A glutamate on one helix of the phosphorelay protein LuxU stands out at this site, ringed by hydrogen bonds from CDR2 of the starting nanobody. Nearby, CDR3 lies across a largely hydrophobic helical surface.

Target: MDLLNKNKIDTLASEIGQENVPVLLGIFLSELASYEETLRGQEHGDSEYLKEVSHALKSSAASFGADKLCAKAIEIDSMVKLGLDMDVVAEHDDLQRLLKETRERYERLQPSSEA

Starting nanobody: QVQLQESGGGLVQPGSSLRLSCAASGFTFSRYAMHWVRQAPGKGPEWVSIISSGGSTTNYATSVKGRFSISRDNPSKTLYLQMNSLRPEDSAVYYCARRKFGDILRIFRGEGFDYRGQGTQVTVSS

The two are predicted to dock like this:
Amino acid sequence: MDLLNKNKIDTLASEIGQENVPVLLGIFLSELASYEETLRGQEHGDSEYLKEVSHALKSSAASFGADKLCAKAIEIDSMVKLGLDMDVVAEHDDLQRLLKETRERYERLQPSSEA
Amino acid sequence: QVQLQESGGGLVQPGSSLRLSCAASGFTFSRYAMHWVRQAPGKGPEWVSIISSGGSTTNYATSVKGRFSISRDNPSKTLYLQMNSLRPEDSAVYYCARRKFGDILRIFRGEGFDYRGQGTQVTVSS
């Protein structure tokens, strides 16, 4: 399972136009940075925020081909919906690590990487 | 109750600068990415800019990049848009906005913003 699935990015580019991909990428990266910053600033165990972020990430991560992040978001969202026991501290840490890895991978796509 | 209130608009000449402000209340401002969206008469909404919750990352629509600068002050729960080198094409009602997480394509189209203020009018006219 990939941090970045190029086929889905190519599909996205064909749907919206290649020239618009950098703008959407910028929005995506800013939202990932928001999730990272918020998770870093909170004490572990805020399951309500994990629910919100996991639900939100499913569609954005799927659209951009962030399959590993999408799968993690689906996993957390499902555990919350089904009322399953969840190690909130471990899931918080795992999501935070994966957000950072995903953002760093997608930053390499930015046309202004030399800035 | 989420409330957003924009201010700082006005009538200016081309090439002028304006600074818009947005006062936020009713939610934990520092948890959310914030956006500026604008809507010109007879047109659909247009996404302008995003800033991450901590302010570390900013991005702009191609039409305003290099001229506009988004910033925030989390202690005062205030969002800003510095608009330089204004053009007649920038004339619009400007809204600060927060959205639910998710659907990034709708944001790009200027849609999917759950919460917006009443807006502030910017008119750039020679």

That glutamate is target E37; numbering runs sequentially along each chain, without an antibody scheme. Every structure and binding verdict here comes from computation rather than experiment. Each round modifies the incumbent, the best design so far.

## Round 1: I50R, G102I

Binder I50, in CDR2, rests on target I27 and S30, while the G102 backbone in CDR3 hydrogen-bonds to target A56 and S60. Given both substitutions, the model expects greatly diminished binding. R50 gains a salt bridge to target E31, but I102 loses the backbone bonds. Either larger residue may fit poorly.

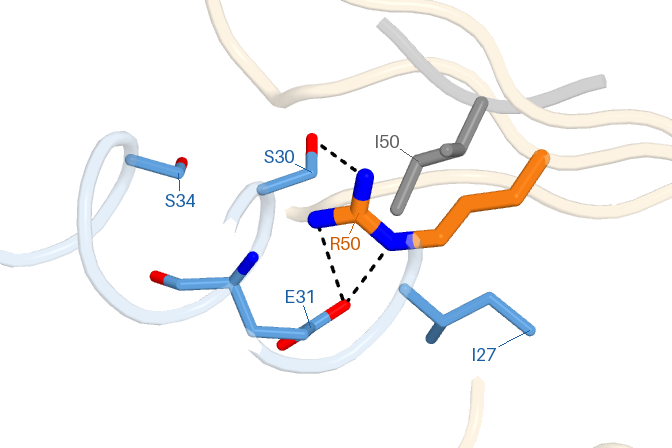
I50R near target I27, S30, E31 and S34, with the old side chain gray, the new one orange and target residues blue. The close-ups each come from a single predicted structure, whose polar contacts are dashed; a bond that most other predictions lack is treated as absent in the text.

## Round 2: R31Y, F108Y

In CDR1, R31 touches target T38 and salt-bridges to D46; in CDR3, F108 meets target N20, V23 and L24. With these substitutions, the target should be held more tightly, by prediction, and both carry forward. Y31 hydrogen-bonds to target D46 and adds packing against Y49, while Y108 bonds to target N20. Tyrosine's combination of ring and hydroxyl could help at either site.

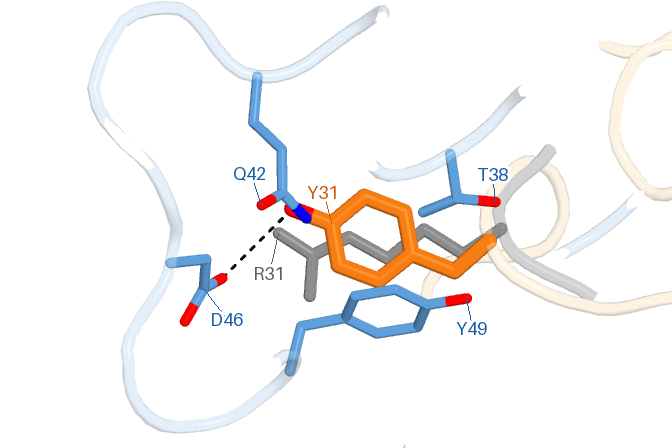
R31Y beside target T38, Q42, D46 and Y49.

## Round 3: S52E, G54M, T57I, F101M

Binder S52 and the G54 backbone hydrogen-bond to target E37. T57 touches target S30, and F101 covers target E52, H55 and A56. In the model, this set seems strongly unfavorable to binding. Both bonds to E37 vanish, while I57 and M101 keep the old partners. Putting a glutamate near target E37 plausibly adds charge repulsion.

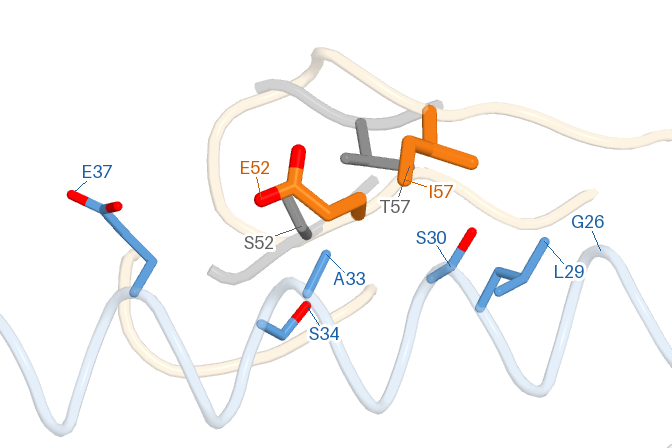
S52E and T57I near target S30, A33, S34 and E37.

## Round 4: T57V, Y108F

Binder T57 sits against target S30, and Y108 hydrogen-bonds to target N20. The computed variant may well bind more tightly than the incumbent, and replaces it. V57 adds target A33, while F108 gives up the hydrogen bond and reaches target I27. Better nonpolar packing is a reasonable explanation, though neither substitution is tested alone.

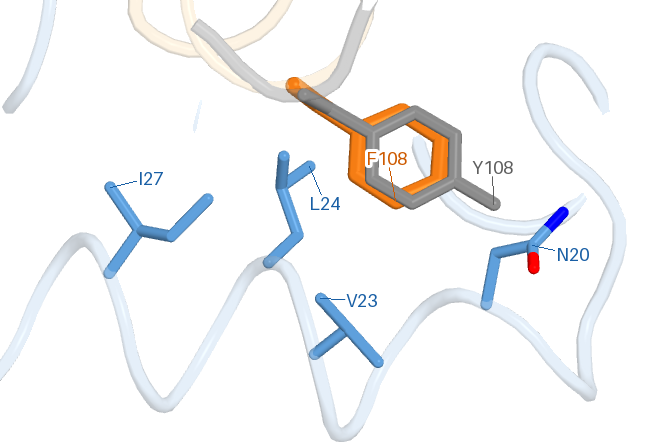
Y108F among target N20, V23, L24 and I27.

## Round 5: A33G, F101W

The backbone of binder A33, in CDR1, bonds to target S34, and F101 lies on target E52, H55 and A56. The model estimates that this pair diminishes binding. G33 loses its bond, and W101 loses target E52 despite its size. Glycine may loosen the loop, or the larger ring may sit badly.

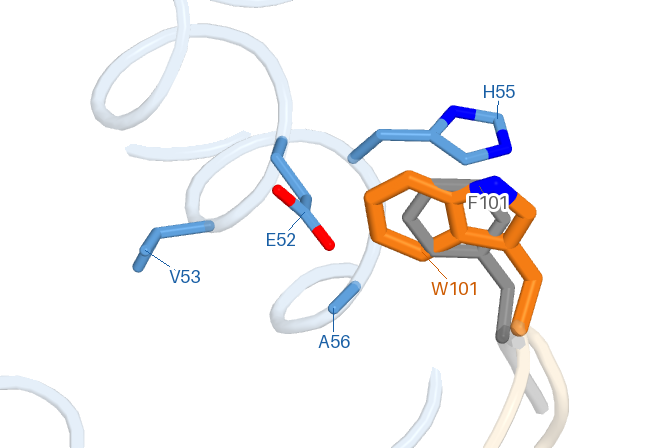
F101W beside target E52, V53, H55 and A56.

## Round 6: S53N, N59L, F101H, L105W

Binder S53 hydrogen-bonds to target S34, E37 and T38, and N59 to the backbone of target G26. F101 covers target E52, H55 and A56, and L105 touches target L12. The combination is predicted to strongly disfavor complex formation. N53 keeps only part of serine's network, L59 cannot make the side-chain bond, and H101 loses target E52. W105 reaches target S63, apparently too little compensation.

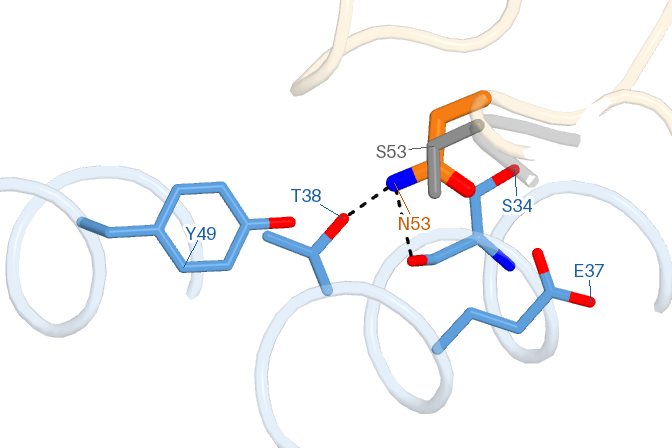
S53N near target S34, E37, T38 and Y49.

## Round 7: Y31R, S56G, V57Y, I104L

Binder Y31 engages target T38, D46 and Y49, and S56 bonds to target E37. V57 touches target S30 and A33, while I104 nestles among target L24, I27, F28 and F64. Given these changes, the model expects much weaker binding. R31 retains only T38 packing, G56 loses its bond, and L104 trades target I27 for S60. Y57 gains bonds to target R103 and E107, which seemingly cannot offset the losses.

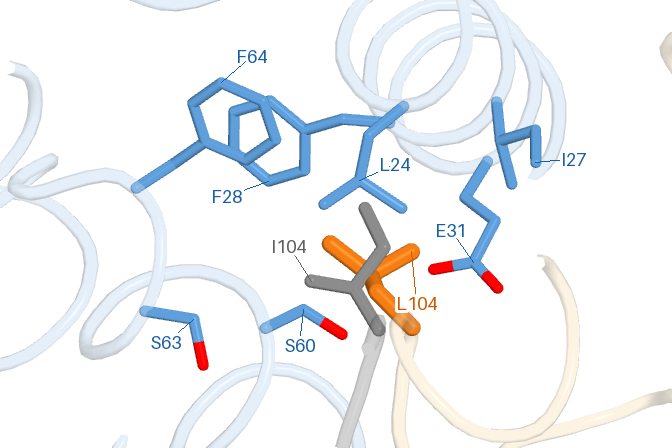
I104L among target L24, I27, F28, S60 and F64.

## Round 8: G54K, K100M, L105N, F108Y

The binder's G54 backbone bonds to target E37, while K100 has no stable partner. L105 touches target L12, and F108 spans target N20, V23, L24 and I27. Should these be adopted, the predicted grip tightens, so all four carry forward.

M100 now packs against target Y35, E52, V53 and A56, and K54 leans on target E37 while keeping the backbone bond. N105 only grazes the surface, and Y108 shifts to target I16 and N20. Flexible, nonpolar methionine filling that patch is an attractive explanation, but its contribution is not isolated.

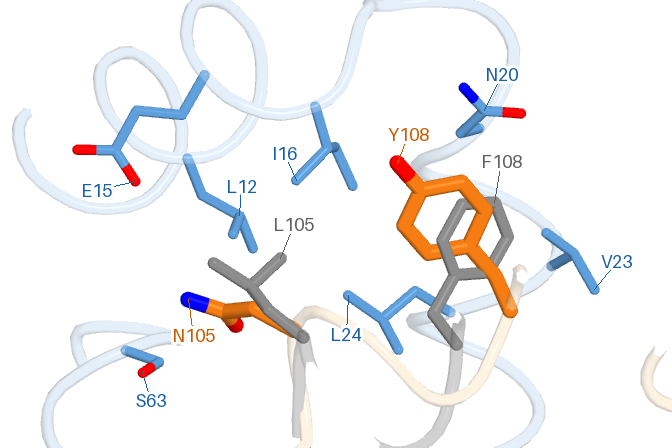
F108Y and L105N near target L12, I16, N20, V23 and L24.

## Round 9: Y31R, M100N

Binder Y31 contacts target T38, D46 and Y49, and M100 occupies its new patch. In the model, the pair seems about inconsequential for binding, so the incumbent stays. R31 keeps those partners, salt-bridging to D46, whereas N100 only brushes target E52 and A56. Either the effects offset each other, or methionine's packing matters less than it appears.

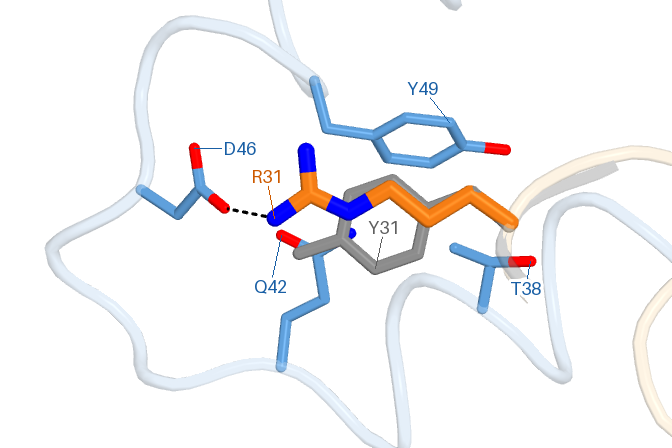
Y31R beside target T38, Q42, D46 and Y49.

## Round 10: V57A, R99F, M100L, I104V

Binder V57 touches target S30 and A33, and R99 salt-bridges to target E31. M100 fills the patch by target Y35, and I104 meets target F28, S60 and F64. As modelled, this variant may well bind less tightly than the incumbent. The salt bridge disappears, and A57, L100 and V104 touch only target S30, A56 and I27, respectively. Lost charge pairing and thinner packing could both contribute.

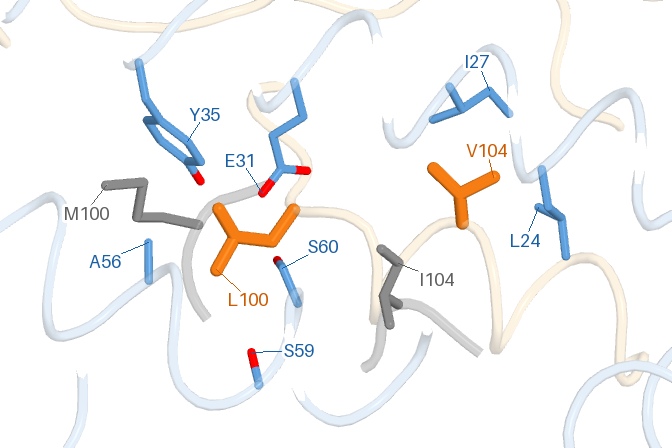
M100L and I104V near target I27, Y35, A56 and S60, with the old binder overlaid on the new pose.

## Round 11: I50Y, S53L, M100W, N105A

Binder I50 touches target S30, S53 bonds to target S34 and T38, M100 lies by target Y35, and N105 makes only glancing contact. The model estimates a large drop in binding. Y50 gains a bond to target S30, but L53 loses serine's hydrogen bonds and W100 moves to target E31 and S60. CDR1 loses bonds too, suggesting that the added bulk unseats the binder.

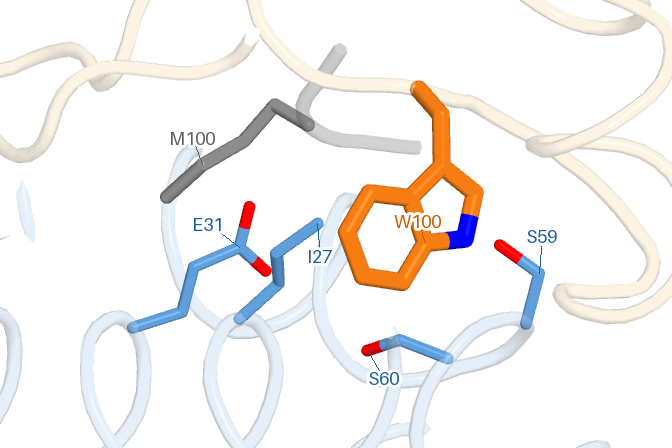
M100W near target I27, E31, S59 and S60, with the old binder overlaid on the new pose.

## Round 12: I50Y, F101N, I104M, Y108L

Binder I50 meets target S30, and F101 covers target E52, H55 and A56. I104 sits against target F28, S60 and F64, and Y108 against target I16 and N20. By prediction, these substitutions heavily disfavor complex formation. Y50 and M104 broaden their contacts, but N101 scarcely reaches the target and CDR1 again loses hydrogen bonds. The new contacts probably come at the expense of overall fit.

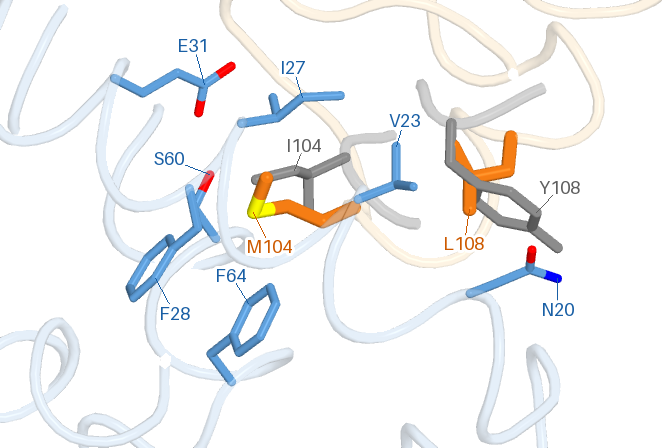
I104M and Y108L near target N20, V23, I27, F28, S60 and F64.

## Round 13: S52N, G55E, S56R, I107V

Binder S52 and S56 hydrogen-bond to target E37, G55 skims it, and I107 rests on target I27. Given this set, expected binding falls sharply. N52 keeps its bond and V107 its packing, but E55 and R56 find no lasting partner. Neighboring bonds to target S34 also go, so this CDR2 turn may depend on its small residues.

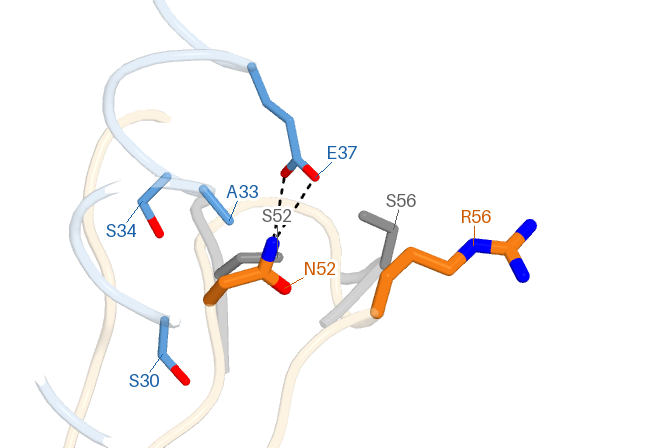
S52N and S56R near target S30, A33, S34 and E37.

## Round 14: Y31N, R99M

Binder Y31 packs against target T38 and Y49 and bonds to D46, while R99 pairs with target E31. Should both be replaced, the target is predicted to be held far more weakly. N31 loses D46 and the Y49 packing, M99 cannot form the salt bridge, and binder F101 moves toward target L24, F28 and S60. The lost interactions may have helped position the loops.

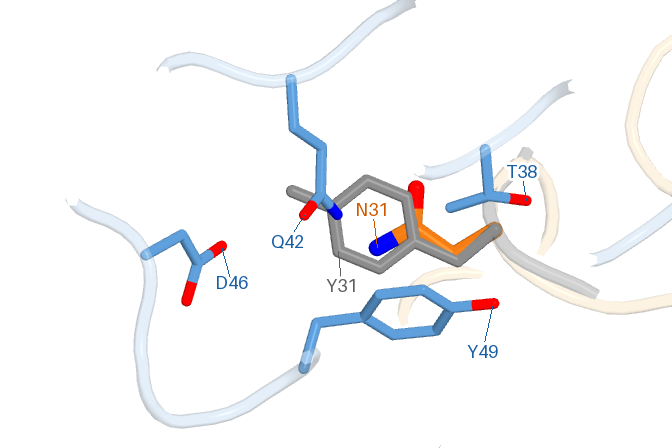
Y31N beside target T38, Q42, D46 and Y49.

## Round 15: S53R, N105V

Binder S53 hydrogen-bonds to target S34 and T38, and N105 lies loosely near target L12, E15 and I16. The pair seems highly unfavorable to modelled binding. No reliable arrangement of the complex emerges, so contacts cannot explain the result. Crowding by arginine is only a guess.

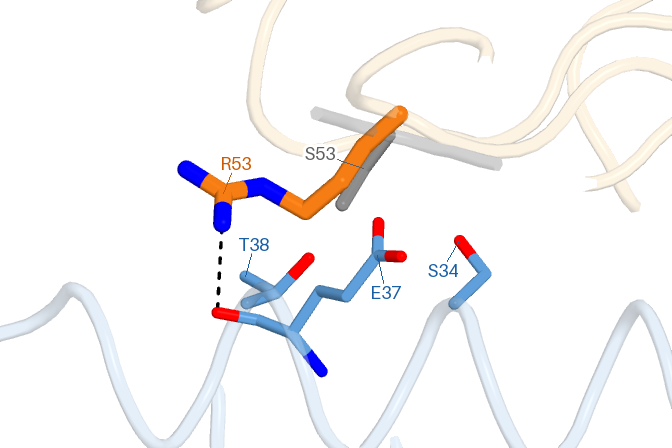
S53R near target S34, E37 and T38.

## What LuxU wants from a binder

The best design comes from round 8 and carries R31Y, G54K, T57V, K100M, L105N and F108Y. Its predicted binding is far better than the starting nanobody's, and its interface is modelled with confidence.

Final nanobody: QVQLQESGGGLVQPGSSLRLSCAASGFTFSYYAMHWVRQAPGKGPEWVSIISSKGSVTNYATSVKGRFSISRDNPSKTLYLQMNSLRPEDSAVYYCARRMFGDINRIYRGEGFDYRGQGTQVTVSS

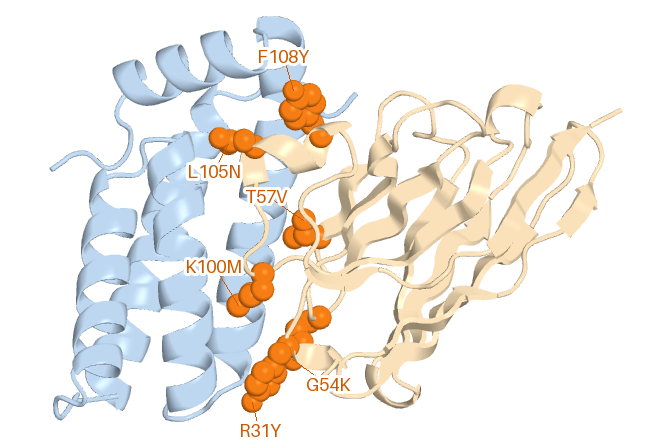
The final complex, with LuxU pale blue, the nanobody pale orange and side chains that differ from the start as orange spheres.

Every round combines substitutions, so preferences at single positions remain inferences. On the polar side, the predictions favor small hydrogen-bonding serines at binder 52, 53 and 56, facing target S34, E37 and T38. They also favor arginine at 99 opposite target E31, and tyrosine, or possibly arginine, at 31 to reach target D46 and Y49.

For packing, they favor binder F101 over target H55 and A56, I104 against target F28 and F64, and a compact V57 by target S30 and A33. Binder W47 and I107 cover target I27. Methionine fits at binder 100 without being clearly essential, and either phenylalanine or tyrosine serves at 108.

The predictions argue against bulk at binder 50 or 53, acidic residues near target E37, and gaining contacts at the cost of the CDR1 and CDR2 hydrogen bonds.